Mutating a helical minibinder against V-type proton ATPase subunit G

The starting design is a 66-residue minibinder of three helices, modelled against two helical stretches of subunit G of the V-type proton ATPase from Pentapetalae.

Target sequence: METNRHQRQKGGIQLLLAAEQESKQIVNAAKSAKLARLKQAKEELETEVAEYRAQMELEFQQKVTESNRDSGANAKRLEQETGEKIDRLKMEAGKILQDVNLILLKDVITVKV

Starting design: SKSKEEIIKKSVESMKSILDELEKSGKLSKSAVKELKEILDEAEKSNIPDVPEVLIIFAKIIIQIL

The predicted pose of the binder on its target:
Amino acid sequence: METNRHQRQKGGIQLLLAAEQESKQIVNAAKSAKLARLKQAKEELETEVAEYRAQMELEFQQKVTESNRDSGANAKRLEQETGEKIDRLKMEAGKILQDVNLILLKDVITVKV
Amino acid sequence: SKSKEEIIKKSVESMKSILDELEKSGKLSKSAVKELKEILDEAEKSNIPDVPEVLIIFAKIIIQIL
Repeated sequence: METNRHQRQKGGIQLLLAAEQESKQIVNAAKSAKLARLKQAKEELETEVAEYRAQMELEFQQKVTESNRDSGANAKRLEQETGEKIDRLKMEAGKILQDVNLILLKDVITVKV
Repeated sequence: SKSKEEIIKKSVESMKSILDELEKSGKLSKSAVKELKEILDEAEKSNIPDVPEVLIIFAKIIIQIL
């Protein structure tokens, strides 16, 4: 038992295997279950956004069909406001992605070296 | 400029705000938003999965689909 701790200090492949395996097995099992939930949530999010896009396209086509003259200006204003909201949400998500990617990149460089 | 923990905390708050906007606009169901927020909350509480990993997956999906 104490020999395993000293083998970790001796370095090499055995240190990597012994220290990481014992600490990580419980954490990895819990992580695997949560990653499965995350993948399911990803699929649900993709489905919800795709359904929203299909509904918005249908509503846009209906408004164009019903309103060929005056409602053309109203439809254009609605389209512009929806586009601005979507652009803002994309920019906010992009900022999150950029900030978090930079944090992960710093962690890899710092820890690895 | 800001510490890693502060940036992650603000990113979680911003992601929750985005999810709320999607629910309010009718783009995501209330149950979908609730489940996604629970995943974020569990990650913050336990760091399993890591909060950055969750944020990246959610952000990529939102950018790609919207």

The binder's first helix lies along the target stretch from Leu89 to Asp107. Its second helix and the preceding loop face the other stretch, from Lys34 to Tyr52, and its third helix touches both. The contacts are largely hydrophobic, with scattered salt bridges and hydrogen bonds. All structures here are computed, and every change in binding reflects how a prediction model rates the interface, with nothing measured. Each candidate is compared with the parent sequence, meaning the best design so far, and mutations always refer to the binder.

Ile65Leu, near the end of the third helix, is predicted to improve binding. Leucine keeps isoleucine's contact with target Val49 and its backbone hydrogen bond to target Arg53, and also reaches target Glu46. Elsewhere, binder Glu21 and Ser25 gain polar contacts with target Lys85. Leucine branches farther from the backbone, which may suit both the helix and this surface. The mutation enters the parent sequence.

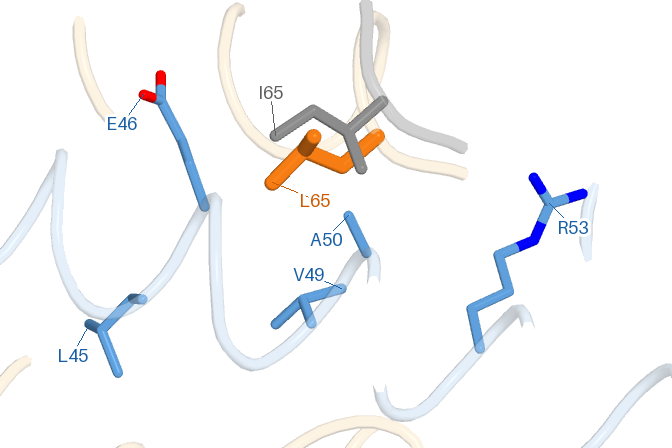
Ile65Leu near target Glu46, Val49 and Arg53, with the old side chain gray, the new one orange and target residues blue. Each close-up shows one of several predicted models, with close polar atoms joined by dashes; the discussion ignores those that don't recur across predictions.

Pro49Lys, early in the third helix, is predicted to weaken binding. The proline rests against target Lys34, while the variant cannot be placed reliably, so the contacts offer no explanation. The parent sequence stays.

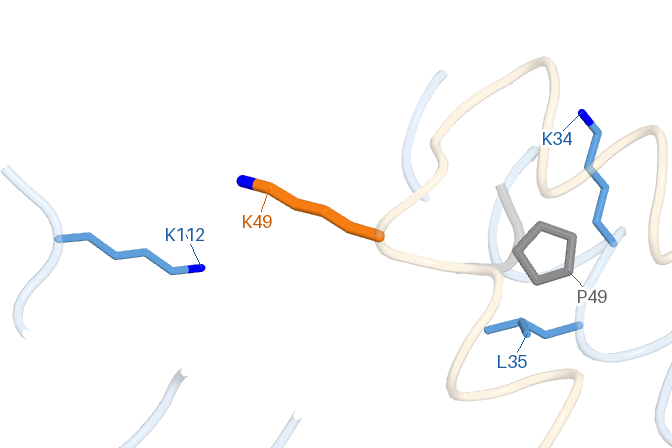
Pro49Lys laid onto the earlier design's pose, near target Lys34, Leu35 and Lys112.

Ser46Glu, in the second helix, is predicted to be neutral. Serine only grazes target Lys34, whereas glutamate forms a salt bridge with it. An exposed ion pair often gains little over the contacts with water that it replaces, which may apply here. It is not kept.

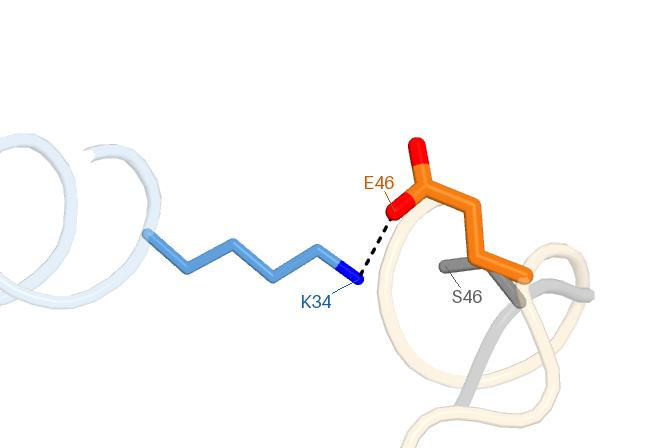
Ser46Glu beside target Lys34.

Glu38Asp/Leu55Lys/Leu66His is predicted to impair binding severely, and is discarded. In the parent sequence, binder Glu38 has no stable partner, Leu55 lies against target Ile96 and Val100, and the terminal Leu66 meets target Ile86 and Lys90. The variant has no dependable pose. Putting charged or polar groups on hydrophobic patches is a plausible cause, though no single mutation can be blamed.

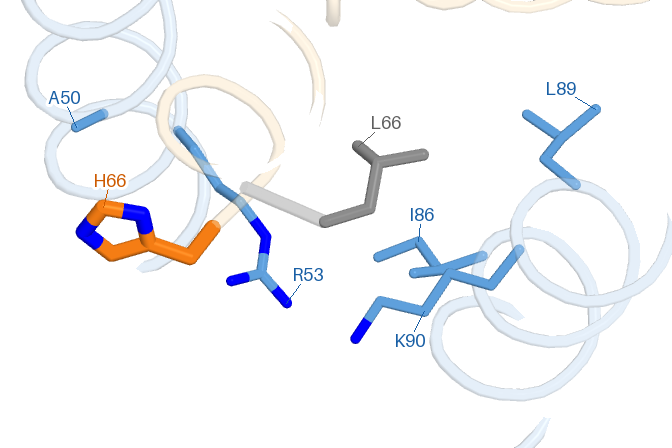
Leu66His laid onto the earlier design's pose, near target Arg53, Ile86, Leu89 and Lys90.

For Ile8Phe/Leu28Glu/Ala59Gln, the predicted effect is strongly negative. Binder Ile8 normally contacts target Ile103, loop residue Leu28 brushes target Val49, and Ala59 sits against target Ala93 and Leu97. The model finds no convincing arrangement for the variant. Crowding at positions 8 and 59, or a charge near Val49, could each contribute. All three are dropped.

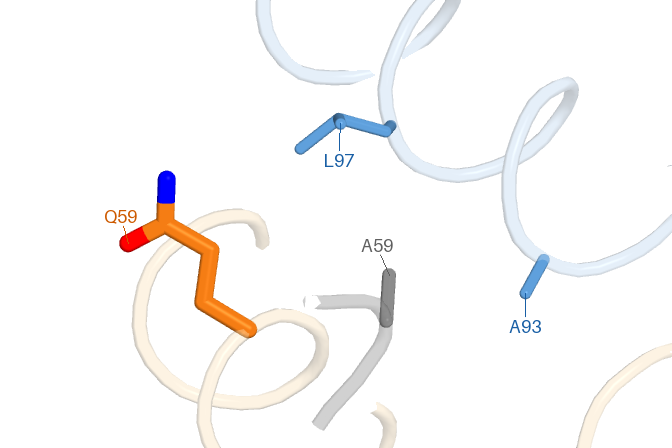
Ala59Gln laid onto the earlier design's pose, beside target Ala93 and Leu97.

Lys27Glu/Ser46Arg/Ile63Ala is predicted to bind much more weakly, and is set aside. Its placement is uncertain, so only the old contacts guide us: binder Lys27 with target Ile86, Ser46 faintly with target Lys34, and Ile63 with target Ala93. Arginine might repel Lys34 and alanine might leave a gap, but the effects cannot be separated.

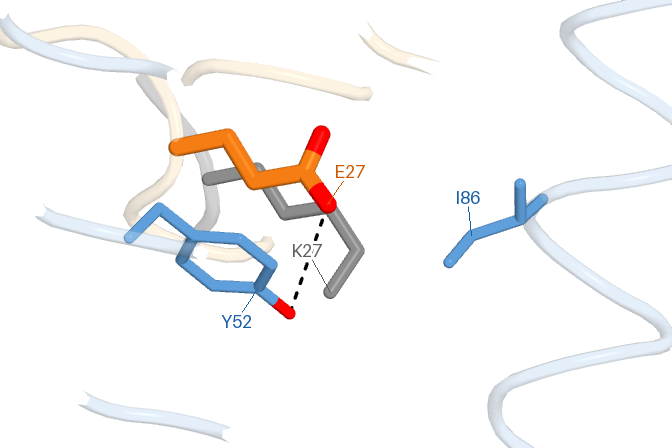
Lys27Glu near target Tyr52 and Ile86.

Ala32Leu/Glu35Thr/Pro52Ala is predicted to strengthen binding greatly. In the second helix, the binder's Ala32 hardly reaches target Glu48, but leucine spreads across target Glu44, Leu45 and Glu48. Glutamate has a nonpolar stem, so even this acidic patch offers a surface for leucine. Binder Thr35 skims target Arg37 and Ala41, where Glu35 had no lasting contact, and Ala52 retains proline's contact with target Leu104. Binder Glu38 also gains a salt bridge to target Arg37, while Glu21 loses its bridge to target Lys85. The added leucine packing is an attractive explanation, but it is not tested alone. All three join the parent sequence.

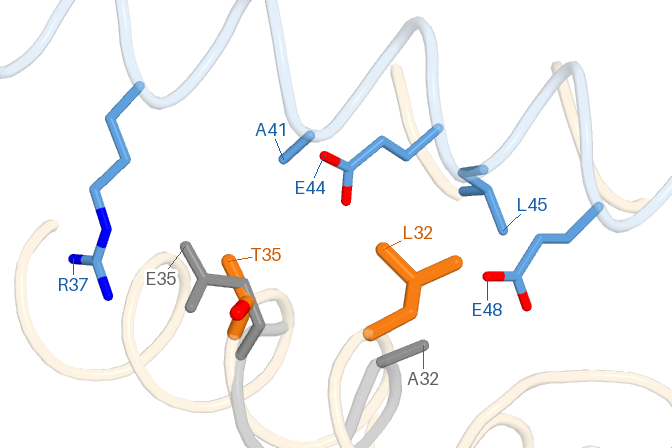
Ala32Leu and Glu35Thr facing target Arg37, Ala41, Glu44, Leu45 and Glu48.

Val54Thr, in the third helix, is predicted to be deleterious. Valine packs against target Leu38, and threonine scarcely touches it. The two have nearly the same shape, so replacing a methyl with a hydroxyl probably matters because this spot prefers a nonpolar partner. Valine stays.

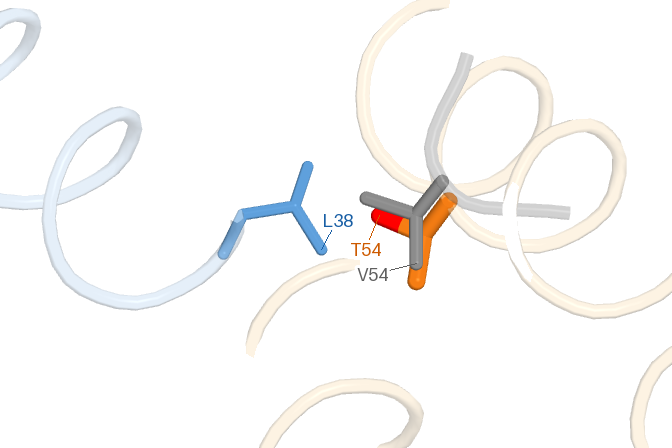
Val54Thr beside target Leu38.

Pro49Lys, tried again in the present parent sequence, is predicted to leave binding about the same. Neither proline nor lysine now holds a persistent contact with the target. The same mutation can evidently fare differently as the surrounding sequence changes. Proline is retained.

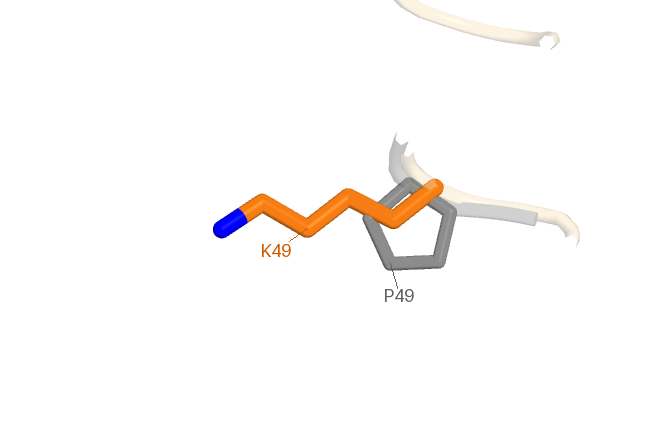
Pro49Lys, with no target residue close enough to be drawn.

Ser29Thr/Leu32Arg/Ile56Met has a large negative predicted effect and is not adopted. In the loop, threonine keeps the backbone hydrogen bond to target Glu48 but loses serine's additional one. Binder Arg32 forms salt bridges with target Glu44 and Glu48, yet gives up target Leu45, as does binder Leu36. Binder Met56 stays on target Leu97 and trades Val100 for Leu104. New salt bridges do not rescue this combination, perhaps because covering Leu45 is worth more.

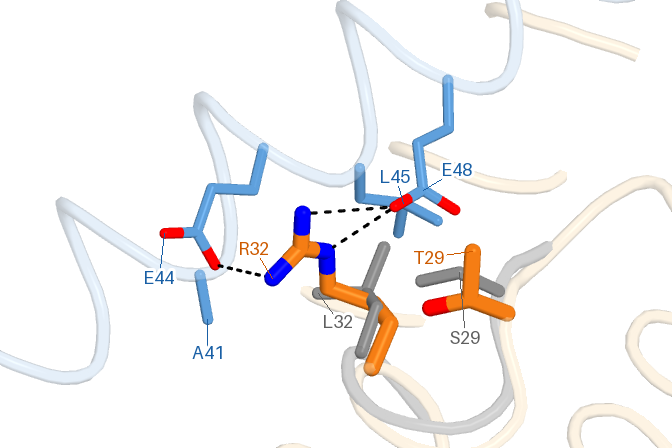
Leu32Arg and Ser29Thr near target Ala41, Glu44, Leu45 and Glu48.

Ile61Leu/Leu66Pro is predicted to impair binding. Binder Ile61 spans target Lys42, Leu45 and Glu46, whereas leucine meets only Val49. At the terminus, Leu66 contacts target Val49, Tyr52 and Ile86 and makes a backbone hydrogen bond to Arg53; proline exchanges all of this for target Met56. The binder's loop loses contacts too, suggesting that this end of the interface loosens. The parent sequence is unchanged.

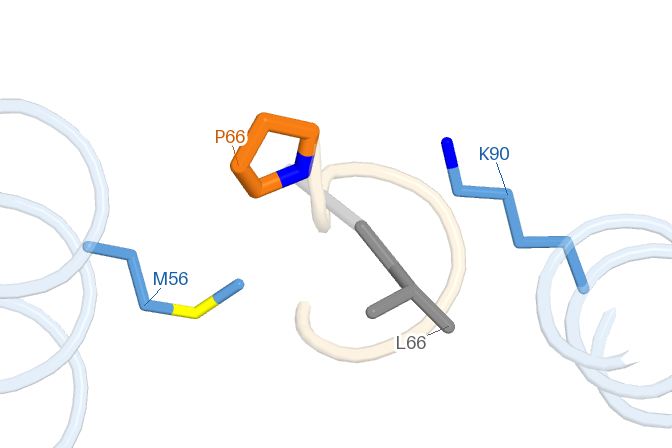
Leu66Pro near target Met56 and Lys90, with the old binder laid onto the new pose.

Glu38Gln, in the second helix, has a neutral predicted effect. Removing the charge removes the salt bridge to target Arg37, and glutamine finds no regular partner. That bridge therefore seems dispensable, although the parent sequence keeps its glutamate.

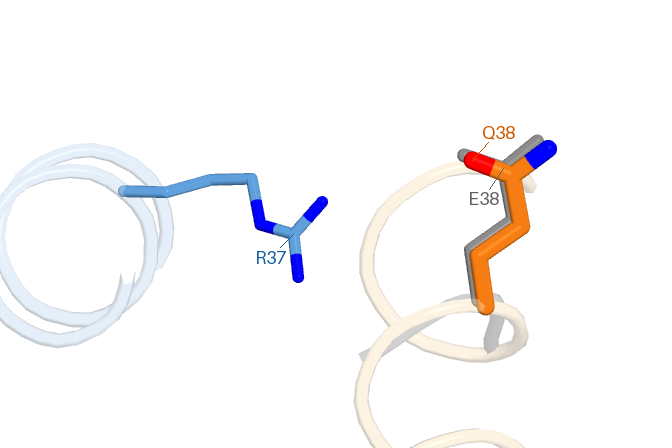
Glu38Gln beside target Arg37.

Ile8Phe/Lys27Leu/Leu32Asn is predicted to weaken binding sharply, and is rejected. It alters the binder's contacts with target Ile103 at position 8, Tyr52 and Ile86 at position 27, and Glu44, Leu45 and Glu48 at position 32. No trustworthy pose emerges. A small polar asparagine would plausibly cover Leu45 poorly, but Ile8Phe also appeared in an earlier unfavorable combination, so the cause remains open.

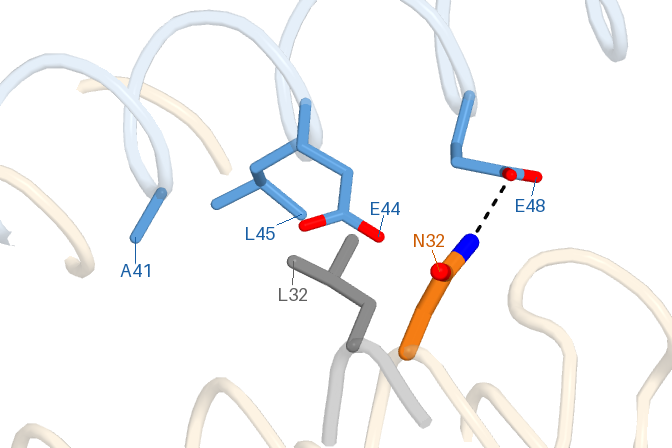
Leu32Asn near target Ala41, Glu44, Leu45 and Glu48.

With Val54Ile/Ile56Glu, predicted binding is essentially unchanged. Binder Ile54 maintains the contact with target Leu38, consistent with a preference for a nonpolar side chain there. Binder Glu56 still touches target Leu97 but lets go of Val100. Position 56 seems tolerant, unless the two mutations offset each other. Neither is carried forward.

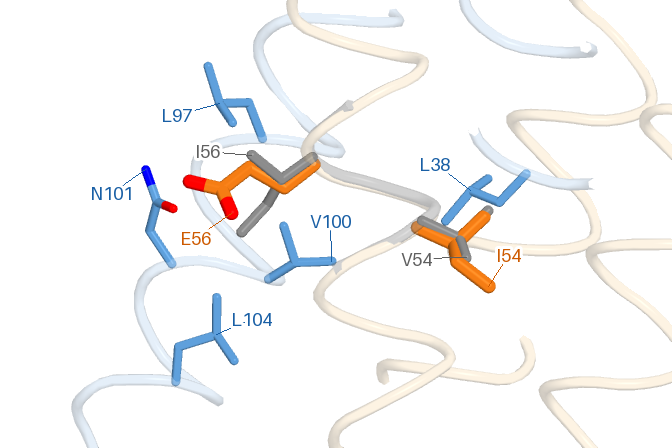
Ile56Glu and Val54Ile near target Leu38, Leu97, Val100 and Leu104.

Ile48Val/Leu55Val/Ala59Gly, all in the third helix, is predicted to bind more weakly. Position 48 only grazes target Ile103 with either side chain. Binder Val55 makes glancing contacts where leucine packed against target Ile96 and Val100, and Gly59 largely withdraws from target Ala93. Binder Lys60, Ile62 and Ile63 also lose contacts. Shortening several side chains together may leave this face underfilled, and the set is dropped.

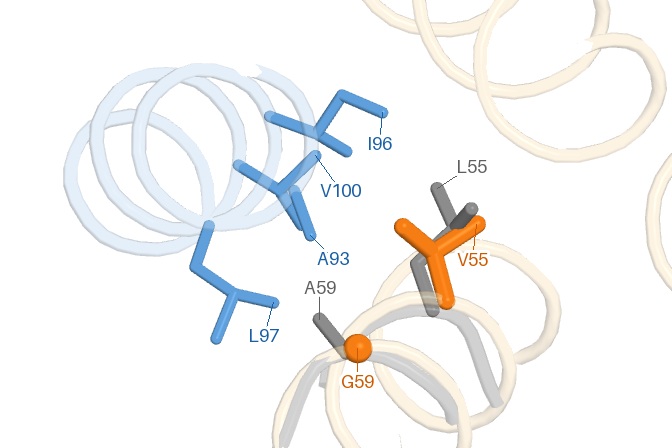
Leu55Val and Ala59Gly facing target Ala93, Ile96, Leu97 and Val100.

For Lys27Val/Ala59Gly, the predicted effect is positive. In the loop, valine keeps lysine's contact with target Tyr52, offering the ring an uncharged neighbor, but no longer reaches target Ile86. Binder Gly59 again only brushes target Ala93 and Leu97. Binder Ile57 gains target Leu38 and Ile62 gains target Lys90, while other contacts disappear, so the contacts do not clearly explain the gain. Since glycine is acceptable here, suspicion for the previous candidate shifts toward Leu55Val, without proof. Both mutations enter the parent sequence.

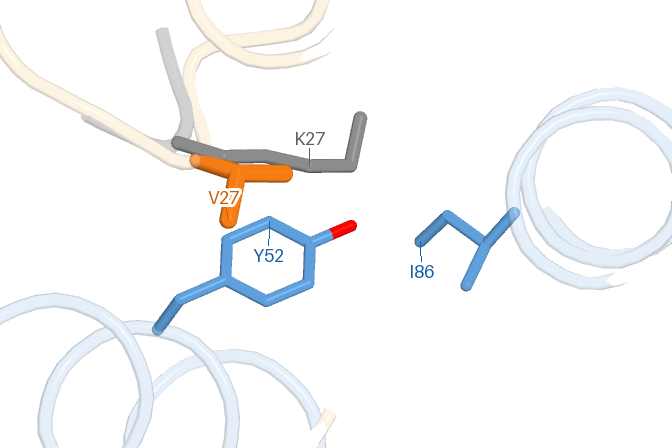
Lys27Val near target Tyr52 and Ile86.

Ile63Leu is predicted to be neutral. This third-helix side chain shifts from target Ala93 to Lys90 and Leu97, apparently swapping one patch of packing for a comparable one. Isoleucine stays.

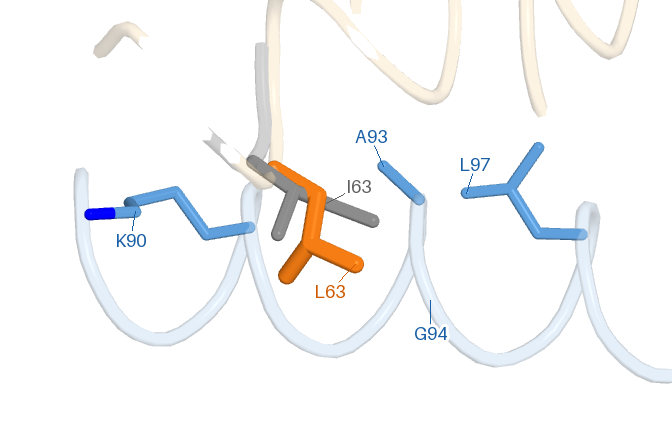
Ile63Leu near target Lys90, Ala93, Gly94 and Leu97.

Ile56Thr makes little predicted difference and is not retained. Isoleucine contacts target Val100, while threonine only skims Val100 and Leu97. Together with the glutamate variant, this suggests that hydrophobic packing at position 56 contributes little.

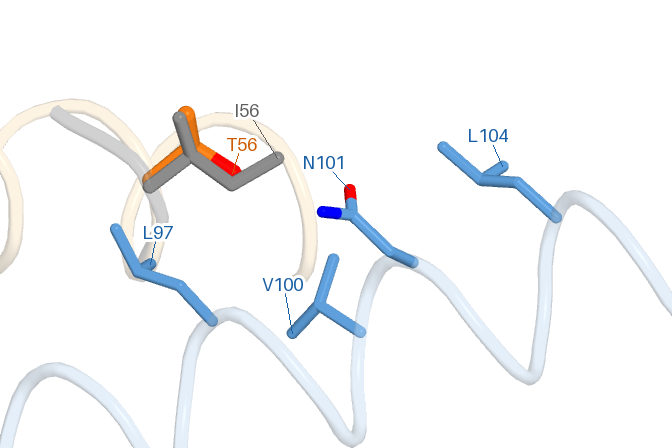
Ile56Thr near target Leu97, Val100, Asn101 and Leu104.

Phe58Ile is predicted neither to strengthen nor to weaken binding. The third-helix phenylalanine touches target Leu38 and Leu45, and isoleucine holds only Leu45. An aromatic ring thus seems unnecessary, possibly because binder Val54 and Ile57 also cover Leu38. The parent sequence stands.

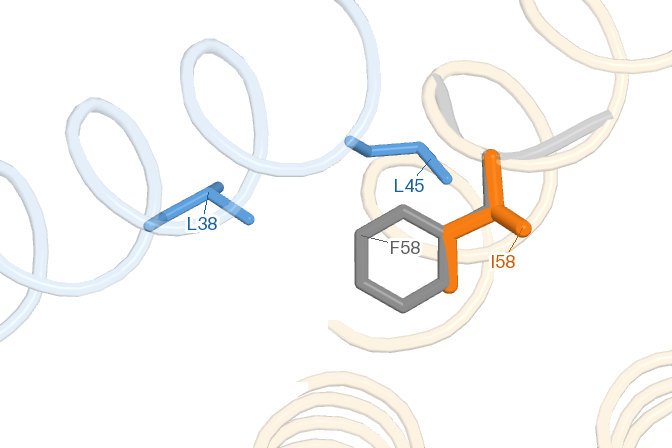
Phe58Ile beside target Leu38 and Leu45.

The best design overall carries Lys27Val/Ala32Leu/Glu35Thr/Pro52Ala/Ala59Gly/Ile65Leu. It is predicted to bind much more tightly than the starting design, and its interface is modelled with confidence.

Final design: SKSKEEIIKKSVESMKSILDELEKSGVLSKSLVKTLKEILDEAEKSNIPDVAEVLIIFGKIIIQLL

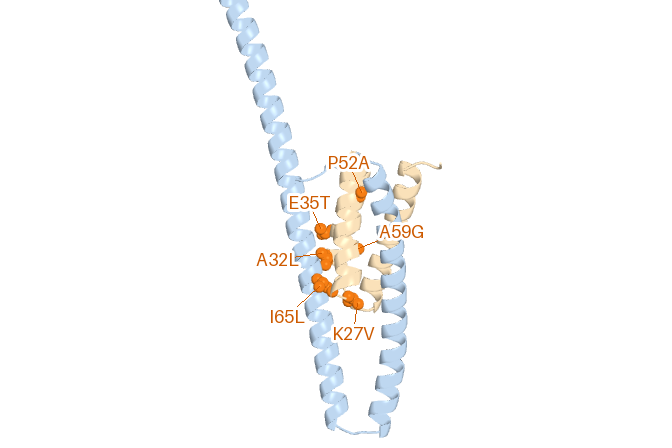
The final complex, with the target pale blue, the binder pale orange and side chains that differ from the start shown as orange spheres.

The predictions favor a binder that covers the hydrophobic faces of both target stretches. On one, target Leu38 prefers a nonpolar partner such as valine or isoleucine at binder position 54, and target Leu45 is covered by binder Leu32, Phe58 and Ile61, among others. On the other, binder Leu55 lies against target Ile96 and Val100, while aliphatic residues of the first helix cover target Leu89 through Ile103. Leucine is favored at binder position 65, and Leu66 links target Val49, Tyr52 and Ile86. The favored loop has valine at position 27 and serine at 29, hydrogen bonded to target Glu48. Much of this evidence comes from combined mutations, so it supports the pattern more firmly than any one residue.

Binder positions 56, 58 and 63 tolerate some variation, and adding or removing salt bridges to target Lys34 and Arg37 changes little. The predictions argue against a hydroxyl at binder position 54 and, more tentatively, against shrinking or charging Leu55, replacing Leu66 with histidine or proline, or trading the packing of Leu32 for polar contacts.